A methionine set among the acidic residues of a loop was the most distinctive feature of the site studied on the target, flagellar assembly factor FliW from a Lachnospiraceae bacterium. All structures and outcomes were computed rather than measured, with changes in binding inferred from how a structure prediction rated each variant's interface.

Target sequence: MKITSRVFGKVEISDDRVITFPNGIVGFPQLKKFALLYDEEKGRETIQWLQSCDEESFAMPVLDPLFVKNDYCPVVDAAILEDVQLREMDDALVLVTVTVPKTLEEMTVNLKGPLIINVEKRKGCQVILEEESYPVKFKIYDILKKNRQKEKV

Starting nanobody: EVQLVESGGRLVRTGGSLRLSCAASGYTYIEIAAGWFRQAPGKEREVVAAIRGNIGLTWYADSVKGRFTISRDNAKNTVYLQMNSLKPEDTAVYYCARKYRNPRTRDPYSSKYYWGQGTQVTVSS

In silico complex, binder last:
């Protein structure tokens, strides 16, 4: 399919790259089809974009939480994961949404509401963790700044 | 490149216990899953147990539920299979498998299996 992404302009998304979120995402239950977009030349960039296929103007920045919290290990109920049909060795890609305000120093990720994506089945869900161990607003600016300094070395 | 080394396979009596180990070297950043497979003579390789450390989920074949336990030691980059109440039908070569996001691409849909050489488990009557 062809869409006009607010982030990437005109892009073509093959049908086999579409990820279905049967229950949508929190706050947007009606948006069920997404594609994960990233700049292949800057593929080491930590931020990717979850682009809606239902609403072209909607895309959420996401990242792998291990880049900002290397011990992140959410425990999820296996019954919740049946909606994404996760099998024994299926790839369970874990992403968290990024909130990017005008003041970049206040950038956060939602560690309490990870997205779980079955890469093989192209199905995803957002899980809200019941434990108090992970915050909804986890500040990442200073962490990303330190990580960029380490890459220079 | 990731290299996997299994150890711990040997001859044991029916009802005995054994622990297999799978140590990884050359580890890349993103490990998706780890598992144990087995292949008996004349049969196809089958998955026995798997673990996803990033979401706290384990899986077991029906034939081993309640008897086998998969676990990880992240500090040693090692995956274990504890096998209890062993039966002669558990006799097989056991292979460690680990699945990593493909290190040559940043494509989130790309993954690669790495396999060990196998370790023989023999359960005698």
């Amino acid at each position: 399919m062809k869409i006009t992404s607010r982030v990437f302009g005109k892009v073509e998304i093959s049908d086999d790259r579409v990820i279905t979120f049967p229950n949508g995402i929190v706050g947007f239950p009606q948006l069920k089809k997404f594609a994960l977009l990233y700049d292949e030349e800057k593929g080491r960039e930590t931020i990717q974009w979850l682009q809606s296929c239902d609403e072209e103007s909607f895309a959420m920045p996401v990242l792998d939480p291990l880049f900002v919290k290397n011990d992140y290990c959410p425990v999820v109920d296996a019954a919740i994961l049946e909606d994404v049909q996760l099998r024994e060795m299926d790839d369970a890609l874990v992403l968290v949404t990024v909130t990017v305000p005008k003041t970049l120093e206040e950038m956060t990720v939602n560690l309490k509401g990870p997205l779980i994506i079955n890469v093989e089945k192209r199905k995803g869900c957002q899980v809200i963790l019941e434990e108090e161990s992970y915050p909804v607003k986890f500040k990442i600016y200073d962490i990303l700044k330190k990580n960029r300094q380490k890459e220079k070395v | 490149e990731v290299q996997l080394v299994e150890s711990g396979g040997r001859l044991v009596r029916t009802g005995g216990s054994l622990r297999l180990s799978c140590a990884a070297s050359g580890y890349t950043y993103i490990e998706i899953a780890a598992g144990w497979f087995r292949q008996a003579p004349g049969k196809e390789r089958e998955v026995v147990a798997a673990i996803r450390g990033n979401i706290g989920l384990t899986w077991y074949a029906d034939s081993v539920k309640g008897r086998f336990t998969i676990s990880r030691d992240n500090a040693k980059n090692t995956v274990y299979l504890q096998m209890n109440s062993l039966k002669p039908e558990d006799t097989a070569v056991y292979y460690c498998a680990r699945k990593y996001r493909n290190p040559r691409t940043r494509d989130p849909y790309s993954s690669k299996y790495y396999w060990g050489q196998g370790t023989q488990v023999t359960v005698s009557s």

Residues are numbered sequentially along each chain, not by an antibody scheme. In the starting model, the nanobody's A33, A50 and Y113 lay against that methionine, FliW M89, while its R52 and K99 hydrogen-bonded to the loop's backbone. Each step mutated the best nanobody so far, called the reference.

## Step 1: Y29G and P108S

The predicted effect of Y29G with P108S was about neutral, and the starting design remained the reference. Position 29 in CDR1 had no consistent target contact with either residue. In CDR3, serine gave up the proline's packing against FliW L36 and Y38, and some neighbouring contacts also lapsed, suggesting that these interactions mattered little in the starting pose.

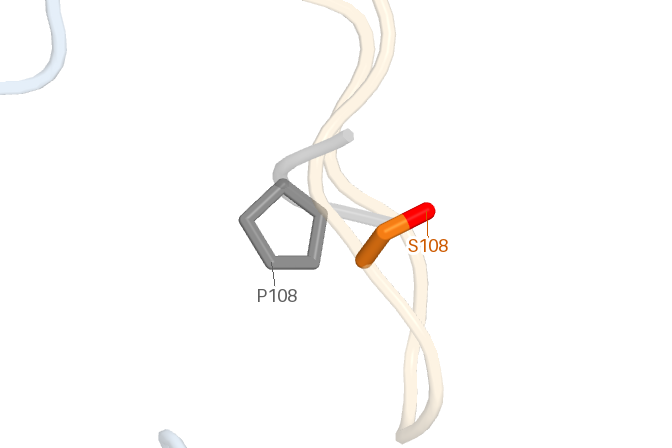
P108S with the old binder laid onto the new pose, old side chain gray and new orange; target residues, blue in close-ups, are too distant to appear here. Here and below, any dashes link polar atoms that lie close in one sampled model; a bond that most other predictions lack is treated as absent in the text.

## Step 2: K99W and R106D

The variant carrying K99W and R106D ranked far worse and could not be placed reliably on the target. In CDR3, K99 had bonded to the backbone of FliW M89 and formed a salt bridge with E120, while R106 had rested on FliW G43. Losing positive charge beside an acidic surface was a plausible cause, although neither mutation was tested alone.

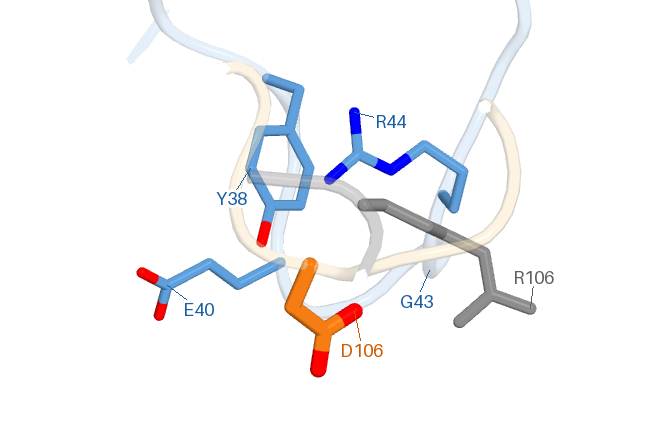
R106D beside target residues Y38, E40, G43 and R44.

## Step 3: G35A and D107S

With G35A and D107S, the nanobody underperformed in silico. G35 had only grazed FliW M89, and D107 had been at the fringe of FliW R17 and Y38. The variant's pose was uncertain, and such marginal contacts did not explain the decline.

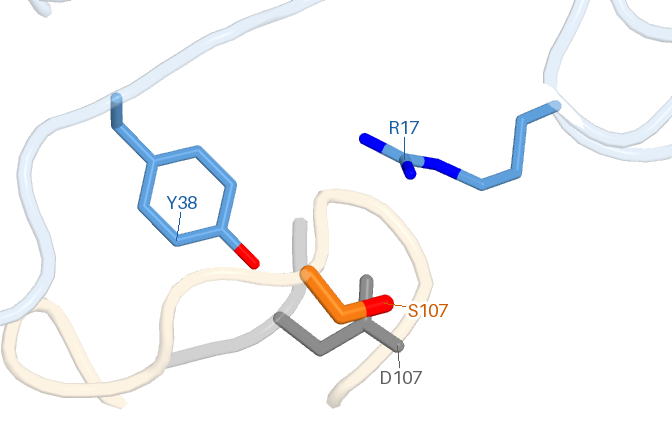
D107S with target residues R17 and Y38.

## Step 4: Y29F, N54D and L57K

Together, Y29F, N54D and L57K were predicted to be very harmful, and no dependable pose emerged. Y29 had lacked a regular partner, but in CDR2, N54 had bonded to the backbone of FliW A92 and touched V94, while L57 had met FliW A78. Placing charges against these nonpolar residues may have been costly.

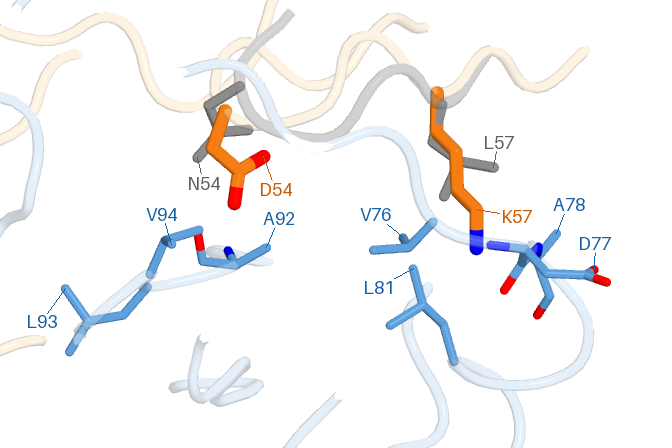
N54D and L57K laid onto the earlier design's pose, near target A78, L81, A92 and V94.

## Step 5: K99R and R104F

K99R and R104F greatly improved the modelled interface, and both entered the reference. R99 kept the lysine's backbone hydrogen bond to FliW M89 and salt bridge with E120, and added packing against D91. Arginine's broad charged group probably suited this acidic loop. Position 104 made no lasting contact before or after, but its contribution could not be separated. Elsewhere, the nanobody's G56 gained a backbone hydrogen bond with FliW P74, and its A50 stopped packing against FliW M89.

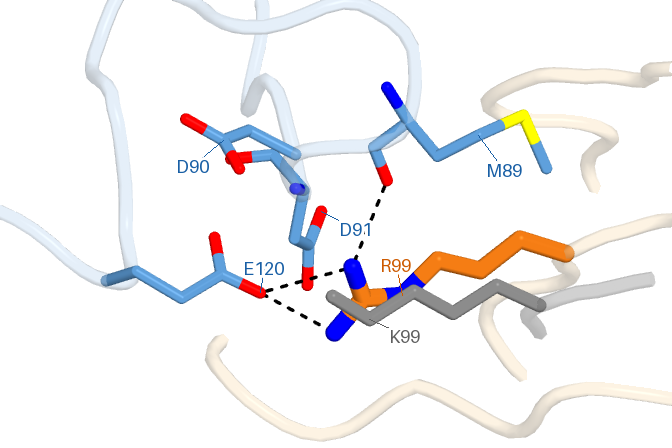
K99R among target residues M89, D90, D91 and E120.

## Step 6: N54L, R101K and P103N

N54L, R101K and P103N had a strongly negative predicted effect, leaving the binding mode unresolved. Leucine lacks the polar group with which N54 could bond to the backbone of FliW A92. The other mutations altered R101, a salt-bridge partner of FliW D91, and P103, which had leaned on FliW F67. Any of these changes could have contributed.

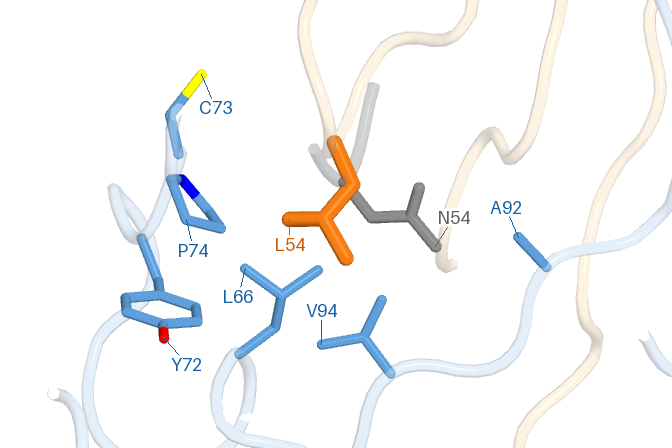
N54L with target residues including L66, C73, A92 and V94.

## Step 7: G53A and R106P

Combining G53A with R106P produced a design that ranked far worse. G53 had just brushed FliW C73, whereas R106 had packed against FliW E40 and G43 and bonded to the E40 backbone. Proline removed the arginine's reach, and both mutations may have restricted loop geometry, but there was no trustworthy pose to confirm this.

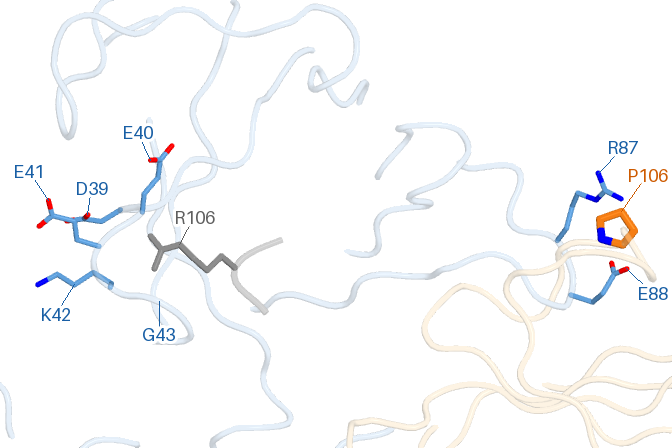
R106P laid onto the earlier design's pose, near target D39, E40, E41 and G43.

## Step 8: A34F, I55W and F104E

After A34F, I55W and F104E, the modelled interface deteriorated sharply. W55 packed against FliW C73, P74, V76, V94 and I116, which isoleucine had only skimmed, while positions 34 and 104 still made little or no contact. However, the nanobody's R52 lost its hydrogen bonds to the backbone of FliW E88 and D90. The added bulk may have gained packing at the expense of this polar anchor.

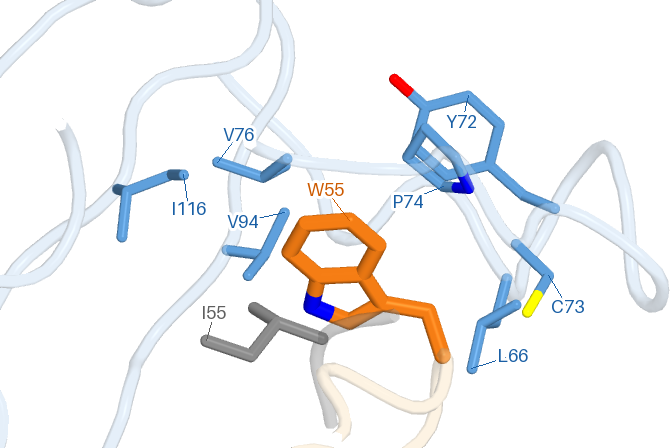
I55W with the old binder laid onto the new pose, showing target C73, P74, V76, V94 and I116.

## Step 9: G53A and N54S

The G53A and N54S variant underperformed in silico by a wide margin. S54 still touched FliW V94 but lacked the asparagine's hydrogen bond to A92, and A53 found no stable partner. Hydrogen bonds from the nanobody's G56 to FliW P74 and from its S111 to FliW D91 also disappeared. As in step 7, the turn in CDR2 may have needed glycine at position 53.

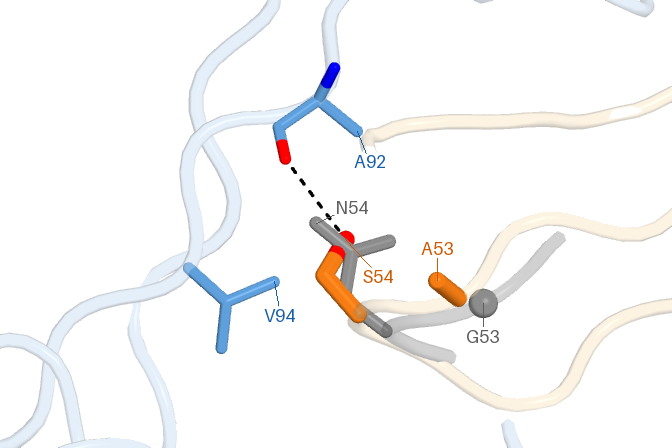
N54S and G53A beside target A92 and V94.

## Step 10: A34L, G35D and I55V

A34L, G35D and I55V were predicted to be severely harmful, and the complex could not be modelled with confidence. A34 and G35 had scarcely reached FliW M89, and I55 had sat loosely by a patch including FliW V76, V94 and I116. These light contacts offered no clear explanation.

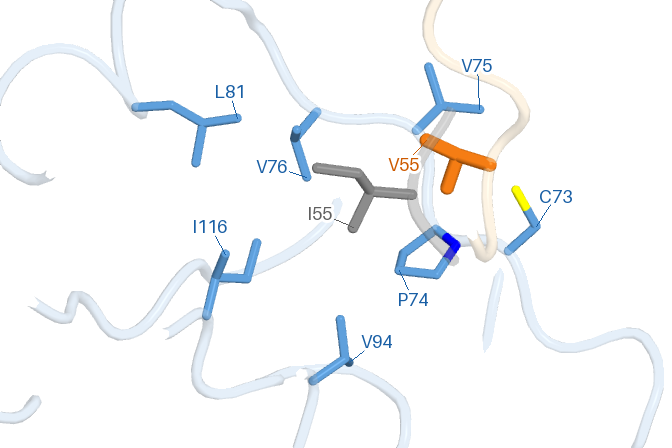
I55V laid onto the earlier design's pose, near target P74, V76, V94 and I116.

## Step 11: N54S, G56A and R101W

The design with N54S, G56A and R101W outperformed the reference in silico and replaced it. The pose shifted, and W101 exchanged the arginine's salt bridge with FliW D91 for packing against L36, Q48 and L93, a largely nonpolar surface suited to an indole ring. A56 kept the backbone bond to FliW P74 and added contact with V75, while S54 left FliW A92 and V94 for L66. In CDR1, I30 gained contacts with FliW D64 and L93, and I32 with FliW A92.

No single mutation could be credited, but the presence of N54S here pointed to G53A as the likelier liability in step 9.

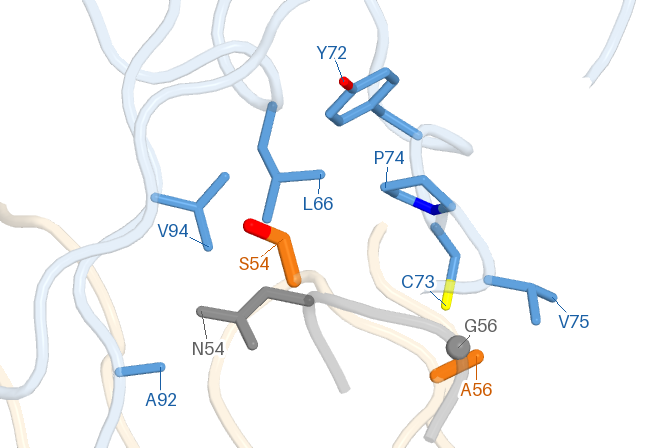
N54S and G56A with target L66, P74, V75, A92 and V94.

## Step 12: A50F, W59F and Y109Q

The predicted effect of A50F, W59F and Y109Q was strongly negative. F50 made only slight contact, as alanine had. F59 stayed against FliW M89 but, lacking the indole nitrogen, lost the hydrogen bond to E88. Q109 traded the tyrosine's packing against FliW I19, V119 and R122 for contact and a hydrogen bond with E120, which apparently did not offset the losses.

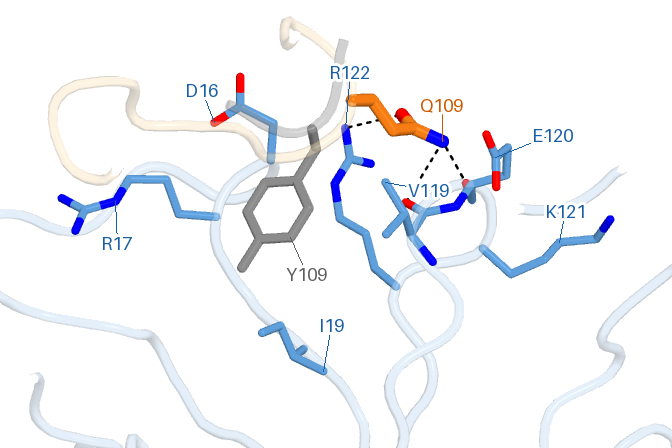
Y109Q among target residues I19, V119, E120 and R122.

## Step 13: I30T and I32L

I30T paired with I32L ranked worse. T30 preserved the packing against FliW D64 and L93 and added a hydrogen bond to D64. L32 still reached FliW L93 and V119 but lost D91 and A92, including the backbone-to-backbone bond with A92. The branching of isoleucine at position 32 may have helped hold CDR1 against that strand.

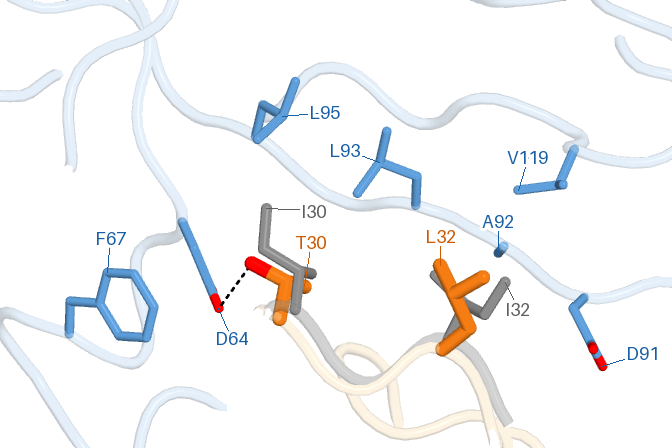
I32L and I30T near target D64, D91, A92, L93 and V119.

## Step 14: A33R, D107E and Y109F

The modelled interface deteriorated with A33R, D107E and Y109F. R33 gained a salt bridge with FliW D91 and a bond to the M89 backbone, and F109 retained the tyrosine's packing. However, E107 lost the salt bridge with FliW R122, and the nanobody's Y113 no longer bonded to FliW D91. The new arginine may have displaced an existing partner of that aspartate.

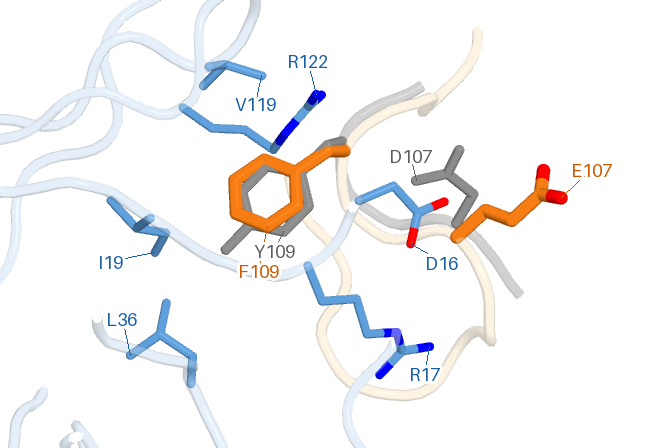
Y109F and D107E with target D16, R17, I19, V119 and R122.

## Step 15: I30T, F104E and Y113E

I30T, F104E and Y113E were predicted to be highly harmful, and the nanobody's placement became uncertain. In the reference, I30 lay against FliW D64 and L93, F104 against FliW Y38, G43 and R44, and Y113 bonded to FliW D91. Replacing aromatic rings with glutamates probably sacrificed packing and introduced repulsion from the acidic site.

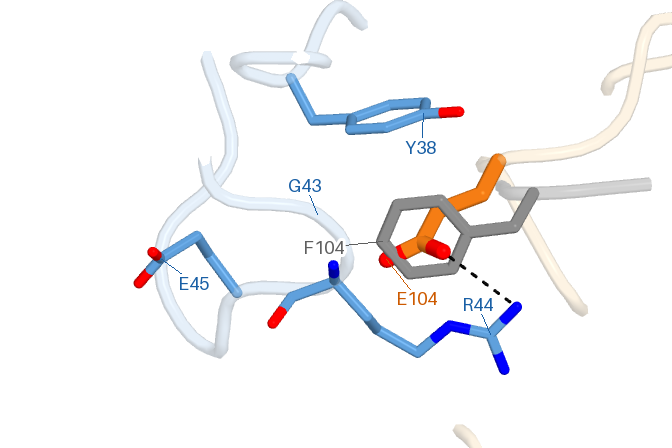
F104E beside target Y38, G43, R44 and E45.

## Step 16: A33N, S54L and R99N

With A33N, S54L and R99N, the design ranked far worse and yielded no reliable pose. The small A33 and S54 had fitted against FliW D91 and L66, respectively, and R99 had formed salt bridges with FliW D91 and E120. Losing that positive charge was a likely factor, though crowding by the larger residues could also have contributed.

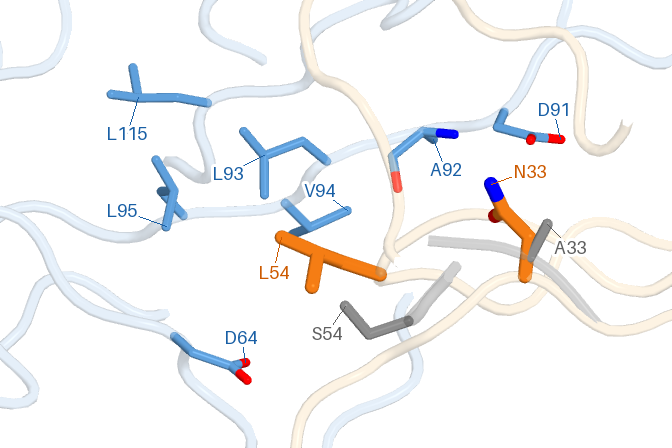
S54L and A33N laid onto the earlier design's pose, near target D91, A92, L93 and V94.

## The final design and what the predictions favored

The best design came from step 11 and carried N54S, G56A, K99R, R101W and R104F. It ranked far better than the start, with moderate confidence in its predicted interface.

Final nanobody: EVQLVESGGRLVRTGGSLRLSCAASGYTYIEIAAGWFRQAPGKEREVVAAIRGSIALTWYADSVKGRFTISRDNAKNTVYLQMNSLKPEDTAVYYCARRYWNPFTRDPYSSKYYWGQGTQVTVSS

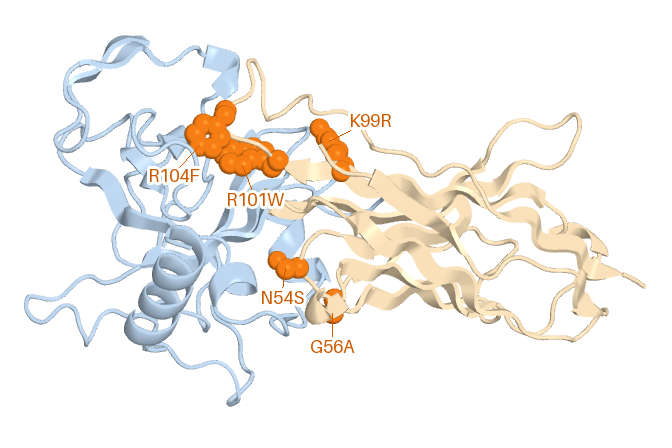
The final complex, with the target pale blue, the binder pale orange and side chains that differ from the start shown as orange spheres.

The predictions favored positive charge and hydrogen-bond donors around the acidic loop bearing FliW M89. On the nanobody, R52 held the loop's backbone, R99 paired with FliW D91 and E120, and W59 and Y113 bonded to FliW E88 and D91, respectively. Aromatic CDR3 residues covered the adjoining surface: W101 at FliW L36 and L93, F104 at FliW Y38, and Y109 at FliW I19 and V119. The preferred binder also kept isoleucine at 32, aspartate at 107 opposite FliW R122, and a compact CDR2 with glycine at 53 and small residues at 54 and 56.

Because mutations were always combined, these positional preferences remained inferences. The predictions disfavored designs that removed the positive charge at 99, introduced acidic residues at 54, 104, 106 or 113, placed leucine at 54 or tryptophan at 55, or gained new contacts while giving up established hydrogen bonds to the backbone of the acidic loop.